# Nanobody Replacements Against a Colicin D Immunity Domain-Containing Protein

The target is a colicin D immunity protein domain-containing protein from Thermaceae, and the binder is a nanobody. Residues are numbered sequentially along each chain shown.

Target sequence: MFHPTRLTPYLELLEEFIADRLPADVFQAHLRTLWASDTTRYPLEVRRRLEHLVAYPDPAEGSSAVELKLEADRVRLELQDLFPG

Starting nanobody sequence: QVQLVESGGGLVQAGDSLRLSCAASGRTSNIAIMAWFRQAPGKEREFVAAIVLRDGKTYYADSVRGRFTISKDNAKNTVNLRMNSLKSEDTAIYYCAAWVLSRVFGYSLASFFQYWGQGTQVTVSS

In silico complex, binder last:
Amino acid sequence: MFHPTRLTPYLELLEEFIADRLPADVFQAHLRTLWASDTTRYPLEVRRRLEHLVAYPDPAEGSSAVELKLEADRVRLELQDLFPG
Amino acid sequence: QVQLVESGGGLVQAGDSLRLSCAASGRTSNIAIMAWFRQAPGKEREFVAAIVLRDGKTYYADSVRGRFTISKDNAKNTVNLRMNSLKSEDTAIYYCAAWVLSRVFGYSLASFFQYWGQGTQVTVSS
């Protein structure tokens, strides 16, 4: 059963990364740890967005840290729009 | 429906500055991110810069960081790209793009922007 408060740890982590308080590799490691232990059955539109960030290529695989941060900001905006309040 | 119109392109010499503008019209209230992309002949369209309109957070490709500045005009619905220290490698068609907050998800950076301008040519000669 899904409650929007299940998103709070993700939204907090996104905020820290967007505010430049975490390096990209630290952000990715924390995000993947949160996701690996999360047993929540999310609605599809939530799961797609979180999985996209969890699966984002590492910088060593040619991905850009700035593009990851923009994607994180986009996902934060989308999740906040889905569950305002 | 959103329309985007770029202006300010032209022919300049290496080292010069140039300012591009992008005016948005139509249903602009849900635009959350505006961005600049560019495409040189024979190359893929590449990300240049973006601004999140709600809080002004900016993002820059590594190739332009420190030389280009994206900003939102106080007149709202207009986004500018100030380009300093131009190089021949900056020669391209520059496209403005807008992301409207929606329930439809895109998996790549360029594919999630729904609205695009027609582009403005920037040519940097040595």

Every structure described here was modelled, and every verdict on binding is a prediction drawn from the modelled interface, not a measurement.

## 1. Tyrosine 107 to aspartate

The first candidate changed the starting design, which served as the baseline, at Tyr107 in CDR3. This nanobody residue lay against the target's His52, near the end of a helix. The replacement was predicted to diminish binding severely, so the baseline kept its tyrosine. Asp107 made only slight contact with His52. A likely reason is that a small, charged side chain could not replace the broad aromatic surface of tyrosine.

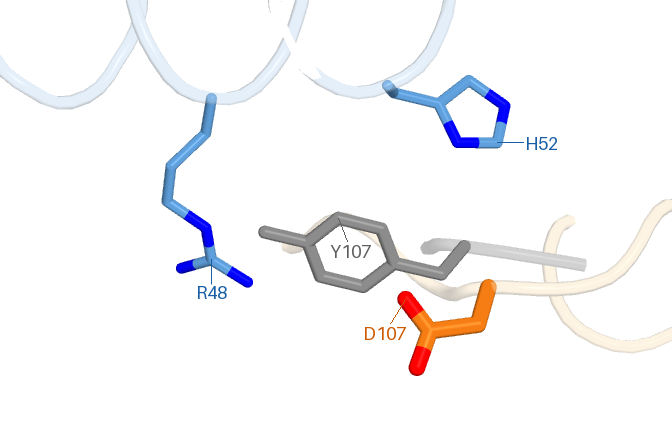
Close-up of tyrosine 107 to aspartate, with the old side chain in gray, the new one in orange and the target's Arg48 and His52 in blue. These views use one predicted model apiece and draw its polar contacts as dashes; only those that persist from model to model count as bonds in the text.

## 2. Tryptophan 99 to aspartate

Trp99, also in CDR3, rested on Arg74, Leu77 and Glu78 of a target helix. The next candidate exchanged this large aromatic residue for a small acidic one. It was predicted to boost binding, and Asp99 was carried into the baseline. The new side chain gave up Leu77 and Glu78 but formed a salt bridge with Arg74. Elsewhere, the nanobody's Arg54 gained a salt bridge with the target's Asp81. The gain probably reflects the pairing of opposite charges.

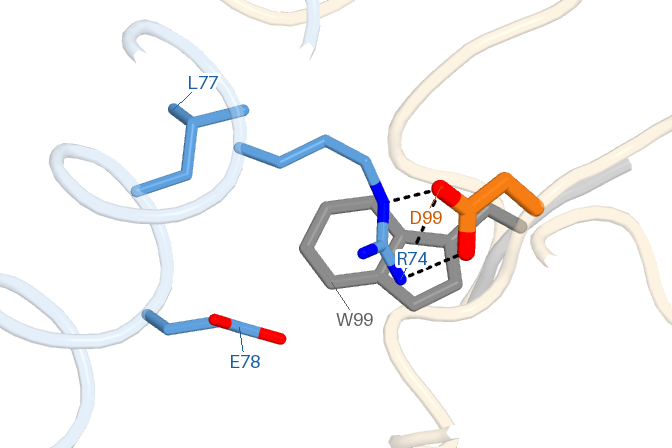
Close-up of tryptophan 99 to aspartate, with the target's Arg74, Leu77 and Glu78.

## 3. Leucine 101 to isoleucine

In the baseline, the nanobody's Leu101 in CDR3 sat against Leu77 and Glu78 on the same target helix. The replacement kept the side chain nonpolar and similar in size but changed its branching. Binding was predicted to diminish, and leucine stayed. The modelled pose shifted: Ile101 touched Asp81 instead, and the salt bridge between the nanobody's Arg54 and Asp81 was lost. The altered shape may have fitted this surface less well, although the wider shift makes the cause hard to isolate.

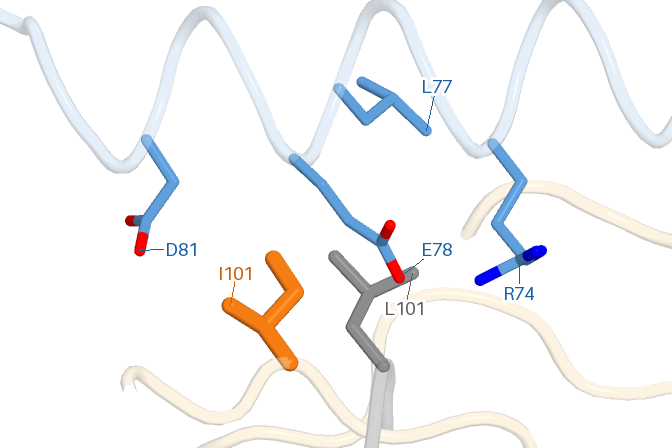
Close-up of leucine 101 to isoleucine, with the target's Arg74, Leu77, Glu78 and Asp81.

## 4. Tyrosine 107 to methionine

This candidate returned to Tyr107, which in the current baseline touched His52 and the loop residues Tyr56 and Pro57 of the target. Methionine is long and nonpolar but lacks an aromatic ring. The replacement was predicted to leave binding about level, and the baseline retained tyrosine. Met107 kept only a light touch on Pro57. The contacts alone do not explain why so little changed.

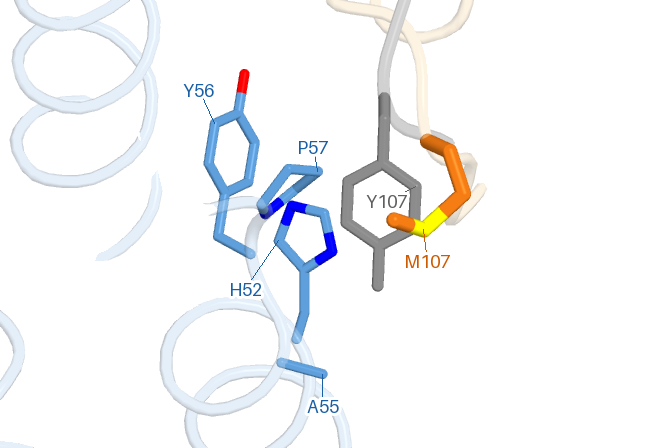
Close-up of tyrosine 107 to methionine, with the target's His52, Ala55, Tyr56 and Pro57.

## 5. Leucine 109 to phenylalanine

Leu109 in CDR3 contacted Glu67 and Leu70 on a target helix. The candidate put a larger, aromatic side chain there. Its predicted binding was much the same as the baseline's, so leucine 109 remained. Phe109 held both of the original contacts, while the nanobody's Ile33 lost Leu77 and its Tyr107 lost His52 and Tyr56. Both side chains are nonpolar, which probably let either one suit Leu70.

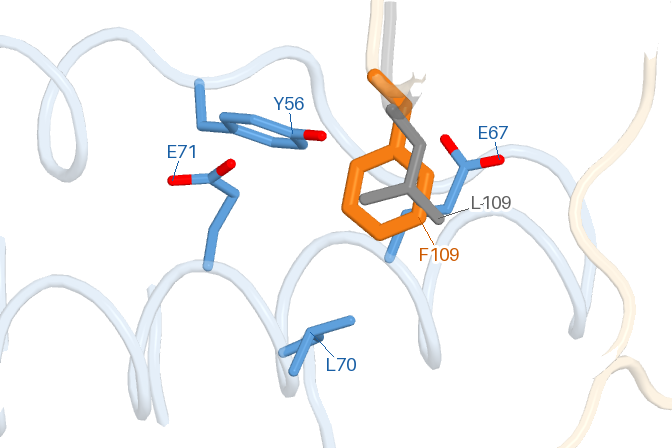
Close-up of leucine 109 to phenylalanine, with the target's Tyr56, Glu67, Leu70 and Glu71.

## 6. Tyrosine 59 to phenylalanine

Tyr59 in CDR2 lay across Val66, Lys69, Leu70 and Asp73 of the target and also hydrogen-bonded to Asp73. Replacing it with phenylalanine preserved the ring but removed the hydroxyl. A severe loss of binding was predicted, and the edit was not kept. The model gave no reliable placement of this variant, so its new contacts cannot be described. The missing hydroxyl, and with it the bond to Asp73, is the likeliest explanation.

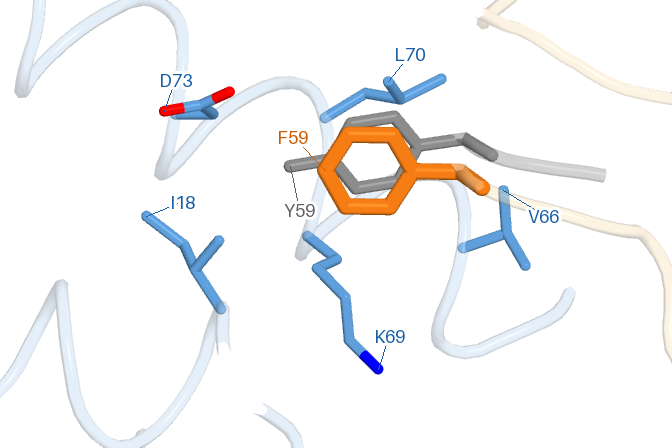
Close-up of tyrosine 59 to phenylalanine, with the target's Ile18, Val66, Lys69, Leu70 and Asp73.

## 7. Leucine 101 to serine

At nanobody position 101, leucine still rested on the target's Leu77 and Glu78. Serine is both smaller and more polar. The candidate was predicted to diminish binding by a wide margin, and the baseline was left as it was. No dependable arrangement emerged from the model, so specific contacts could not be compared. Serine probably offered too little nonpolar surface to Leu77.

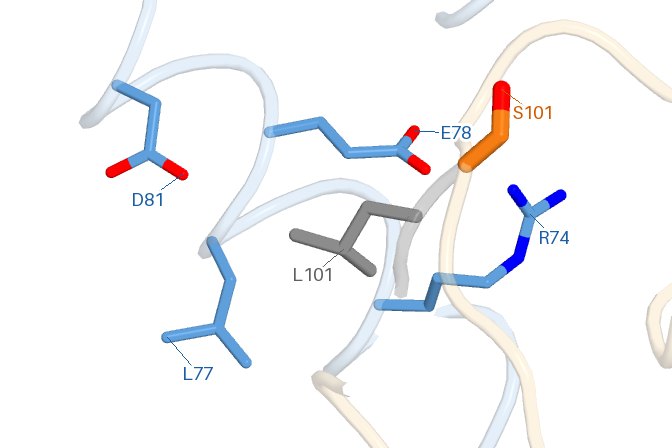
Close-up of leucine 101 to serine, with the target's Arg74, Leu77, Glu78 and Asp81.

## 8. Valine 52 to phenylalanine

Val52 in CDR2 made a compact nonpolar contact with the target's Leu77. The replacement introduced a much larger aromatic side chain. Predicted binding diminished, and valine was retained. Phe52 reached Leu70, Asp73, Arg74 and Leu77, yet the neighboring Ile33 of the nanobody lost its contact with Leu77. Bulk at this position may have disturbed the surrounding fit, so more contact did not mean better predicted binding.

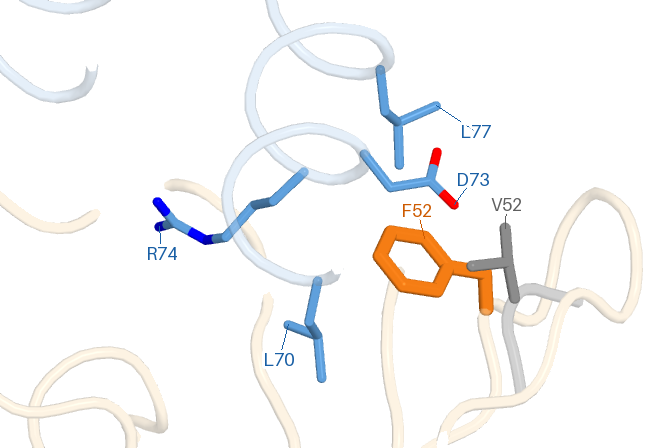
Close-up of valine 52 to phenylalanine, with the target's Leu70, Asp73, Arg74 and Leu77.

## 9. Tyrosine 59 to lysine

Here the nanobody's Tyr59, with its contacts to Val66, Lys69, Leu70 and Asp73 and its hydrogen bond to Asp73, gave way to lysine. The replacement was flexible and positively charged instead of aromatic. It was predicted to diminish binding drastically, and the baseline did not change. Again the model supplied no trustworthy pose. Lysine lacks the ring that covered the nonpolar part of this patch, which may account for the loss despite the acidic Asp73 nearby.

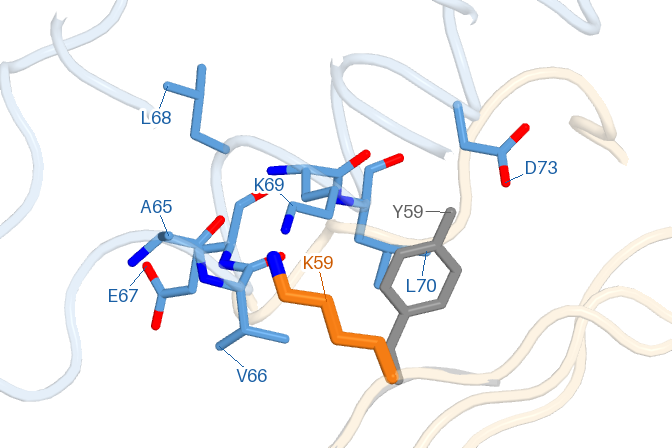
Close-up of tyrosine 59 to lysine, with the variant laid onto the earlier design's pose near the target's Val66, Lys69, Leu70 and Asp73.

## 10. Tyrosine 107 to phenylalanine

Tyr107 of the nanobody contacted His52, Tyr56 and Pro57. This candidate kept the aromatic ring and dropped only the hydroxyl. No real change in binding was predicted, and tyrosine stayed in the baseline. Phe107 maintained all three contacts and added Ala55, while the nanobody's Ile33 lost Arg74. The preserved ring probably explains the similar result.

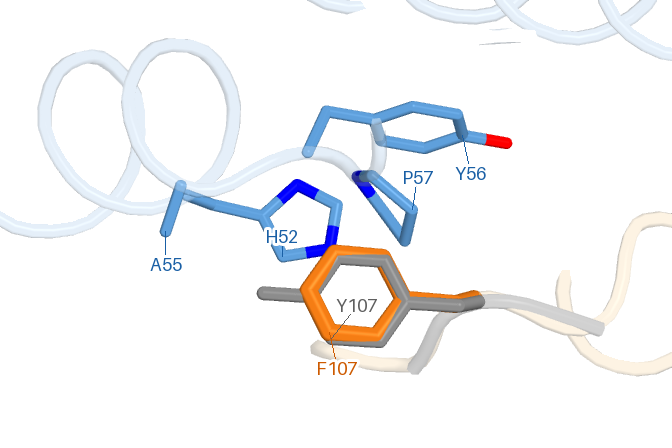
Close-up of tyrosine 107 to phenylalanine, with the target's His52, Ala55, Tyr56 and Pro57.

## 11. Arginine 54 to isoleucine

Arg54 in CDR2 touched the target's Leu77 and formed a salt bridge with its Asp81. Isoleucine replaced a long, positively charged side chain with a shorter, nonpolar one. The candidate was predicted to diminish binding greatly, so Arg54 was retained. Ile54 made no lasting contact with the target, and the nanobody's Val52 also lost Leu77. Loss of the charge pairing with Asp81 is a probable cause.

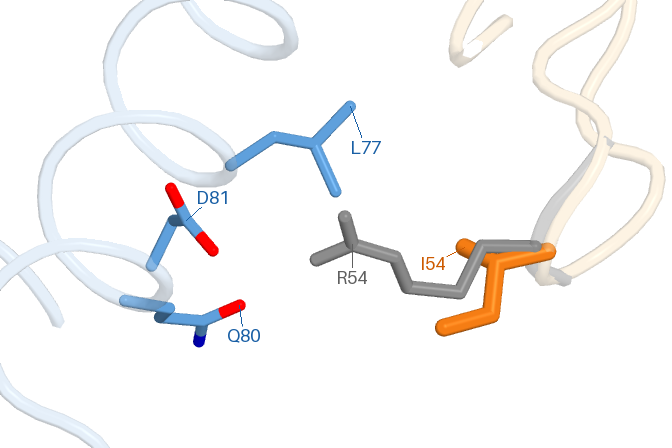
Close-up of arginine 54 to isoleucine, with the target's Leu77, Gln80 and Asp81.

## 12. Leucine 101 to tyrosine

The nanobody's Leu101, in contact with Leu77 and Glu78, was next replaced by tyrosine, which is larger, aromatic and carries a hydroxyl. Binding was predicted to fall sharply, and leucine was kept. The model did not settle on a convincing pose. The added size was probably poorly accommodated where leucine had fitted.

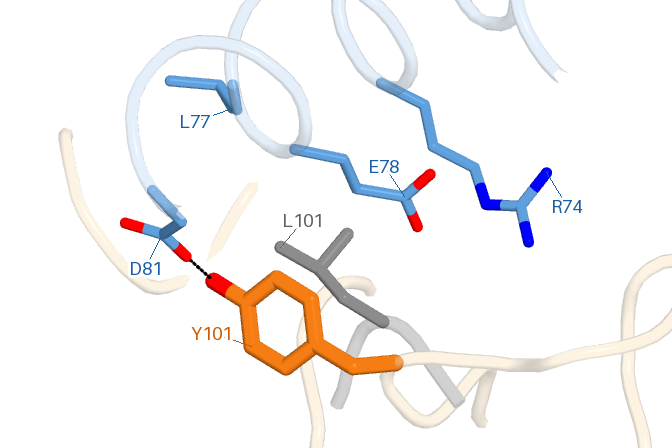
Close-up of leucine 101 to tyrosine, with the target's Arg74, Leu77, Glu78 and Asp81.

## 13. Valine 52 to tryptophan

Val52, the small CDR2 residue against the target's Leu77, was exchanged for tryptophan, the bulkiest natural side chain. This was predicted to diminish binding heavily, and valine remained in the baseline. No reliable pose was available for comparing contacts. Excess size is again the likeliest difficulty.

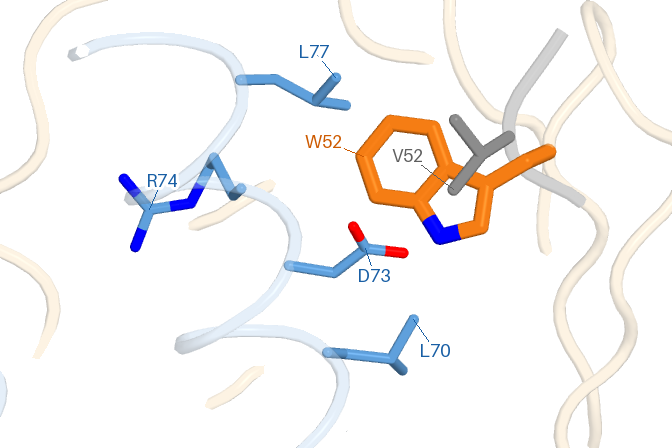
Close-up of valine 52 to tryptophan, with the target's Leu70, Asp73, Arg74 and Leu77.

## 14. Phenylalanine 112 to lysine

Phe112 in CDR3 lay against Glu71 and Arg74 on a target helix. The replacement put a flexible, positively charged side chain in place of the aromatic ring. It was predicted to boost binding, and Lys112 joined Asp99 in the baseline. Lys112 formed a salt bridge with Glu71 and a hydrogen bond with His52, while still touching Arg74 despite their matching charges. The nanobody's Asp62 also gained hydrogen bonds to Ser64. Pairing with the acidic Glu71 probably outweighed the nearby repulsion.

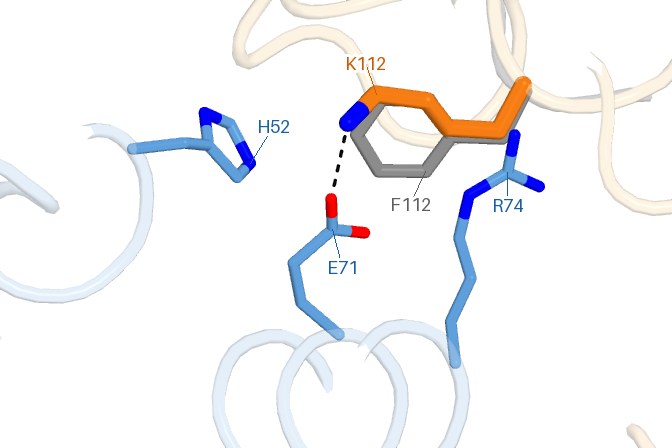
Close-up of phenylalanine 112 to lysine, with the target's His52, Glu71 and Arg74.

## 15. Tyrosine 107 to valine

In the updated baseline, the nanobody's Tyr107 touched His52, Ala55, Tyr56 and Pro57, and its side chain hydrogen-bonded to the backbone of Ala55. Valine is much smaller and nonpolar. The candidate was predicted to diminish binding, and tyrosine was kept. Val107 held no stable contact with the target, probably because it was too short to cover the same surface.

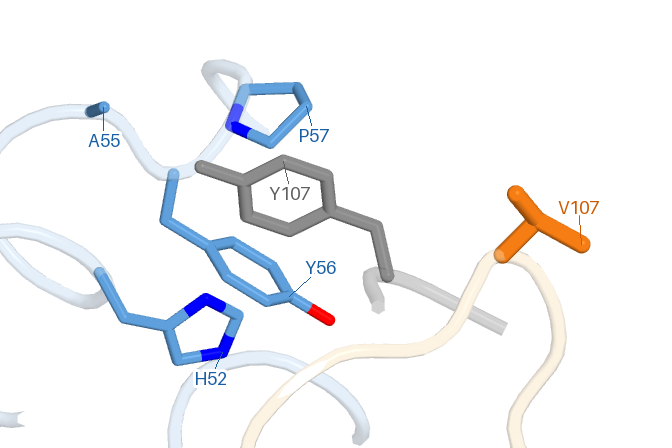
Close-up of tyrosine 107 to valine, with the target's His52, Ala55, Tyr56 and Pro57.

## 16. Isoleucine 33 to phenylalanine

Ile33 in CDR1 rested on the target's Leu70 and Leu77. Phenylalanine kept the position nonpolar but added bulk and an aromatic ring. A large drop in binding was predicted, and isoleucine stayed. Phe33 extended its contacts to Asp73 and Arg74, but the nanobody's Val52 lost Leu77 and its Asp62 lost its bonds to Ser64. The larger ring may have disrupted the neighboring fit.

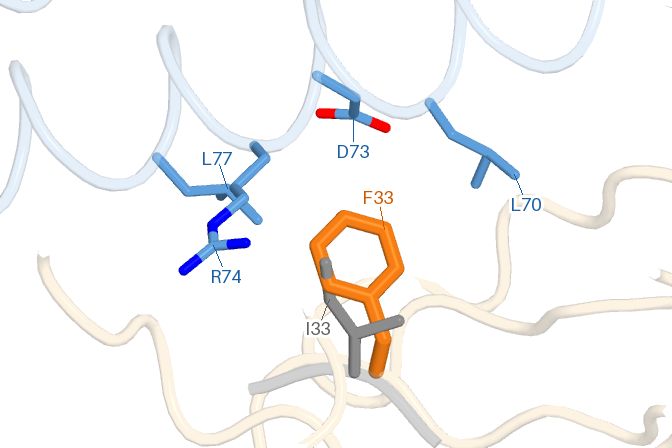
Close-up of isoleucine 33 to phenylalanine, with the target's Leu70, Asp73, Arg74 and Leu77.

## 17. Tyrosine 107 to serine

Tyr107, with its contacts to His52, Ala55, Tyr56 and Pro57 and its hydrogen bond to the backbone of Ala55, was replaced by serine. This kept a hydroxyl but removed the ring. Binding was predicted to diminish, so the baseline was unchanged. Ser107 held no stable target contact, and the nanobody's Lys112 lost its salt bridge with Glu71. Serine's small size is a plausible cause.

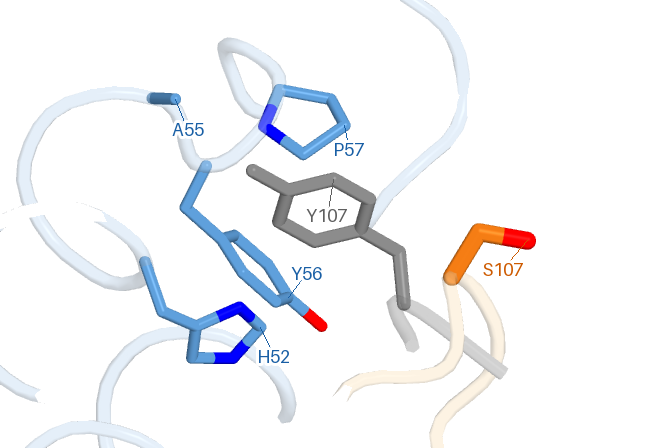
Close-up of tyrosine 107 to serine, with the target's His52, Ala55, Tyr56 and Pro57.

## 18. Alanine 50 to glycine

Ala50 in CDR2 made a small nonpolar contact with the target's Leu70. Glycine removed its methyl group. Predicted binding stayed essentially the same, and the baseline kept alanine. Gly50 no longer made a stable contact with Leu70. That contact was probably minor, given how little the prediction moved.

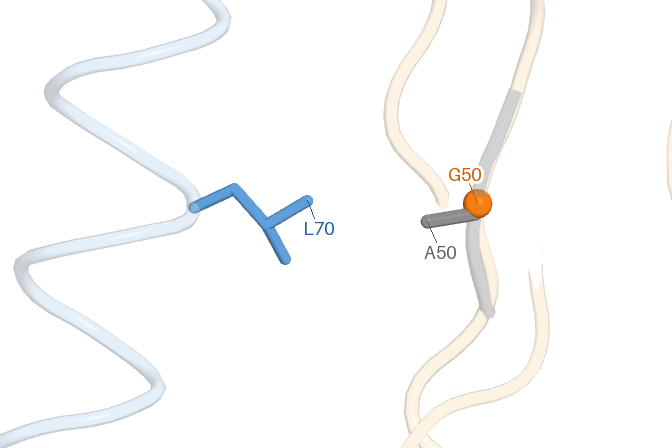
Close-up of alanine 50 to glycine, with the target's Leu70.

## Final design

The best design was the starting nanobody with two replacements, tryptophan 99 to aspartate and phenylalanine 112 to lysine. Its predicted binding was far better than that of the starting design.

Final nanobody sequence: QVQLVESGGGLVQAGDSLRLSCAASGRTSNIAIMAWFRQAPGKEREFVAAIVLRDGKTYYADSVRGRFTISKDNAKNTVNLRMNSLKSEDTAIYYCAADVLSRVFGYSLASKFQYWGQGTQVTVSS

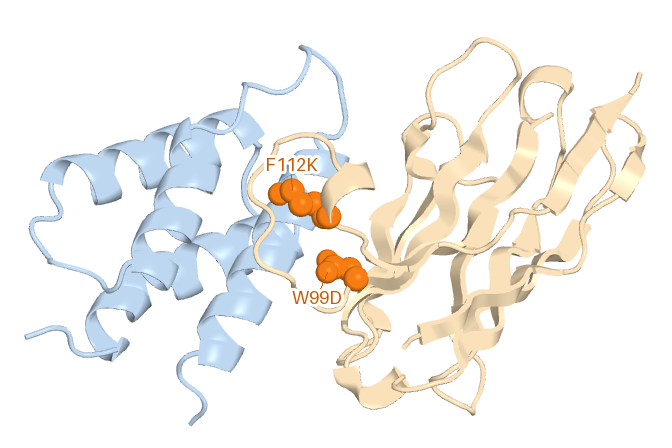
The whole final complex, with the target in pale blue, the binder in pale orange and the side chains that differ from the start as orange spheres.

## What this target wants from a binder

The predictions favored a nonpolar center surrounded by matched charges. At the center, the target's Leu70 and Leu77 met the nanobody's Ile33, Val52, Leu101 and Leu109. Position 101 favored leucine over isoleucine, serine and tyrosine. Positions 33 and 52 favored their original compact side chains over the larger aromatic ones tried, even where these touched more of the target. Position 109 tolerated either leucine or phenylalanine, and position 50 tolerated the loss of a methyl group.

Around that center, charge mattered. The predictions favored an acidic residue at 99 facing Arg74, a basic residue at 112 facing Glu71, and arginine at 54 facing Asp81. Isoleucine at 54 was strongly disfavored.

Tyr59 appeared to need both its ring and its hydroxyl, since neither phenylalanine nor lysine sufficed beside Val66, Leu70 and Asp73. Position 107 favored a large, uncharged side chain near His52, Tyr56 and Pro57. Tyrosine, phenylalanine and methionine were predicted to perform about equally, whereas valine, serine and especially aspartate fell behind. Methionine's sparse contacts leave the reason for its tolerance uncertain.

A binder for this surface should therefore avoid excess bulk at 33 and 52, small or acidic side chains at 107, and loss of the positive charge at 54.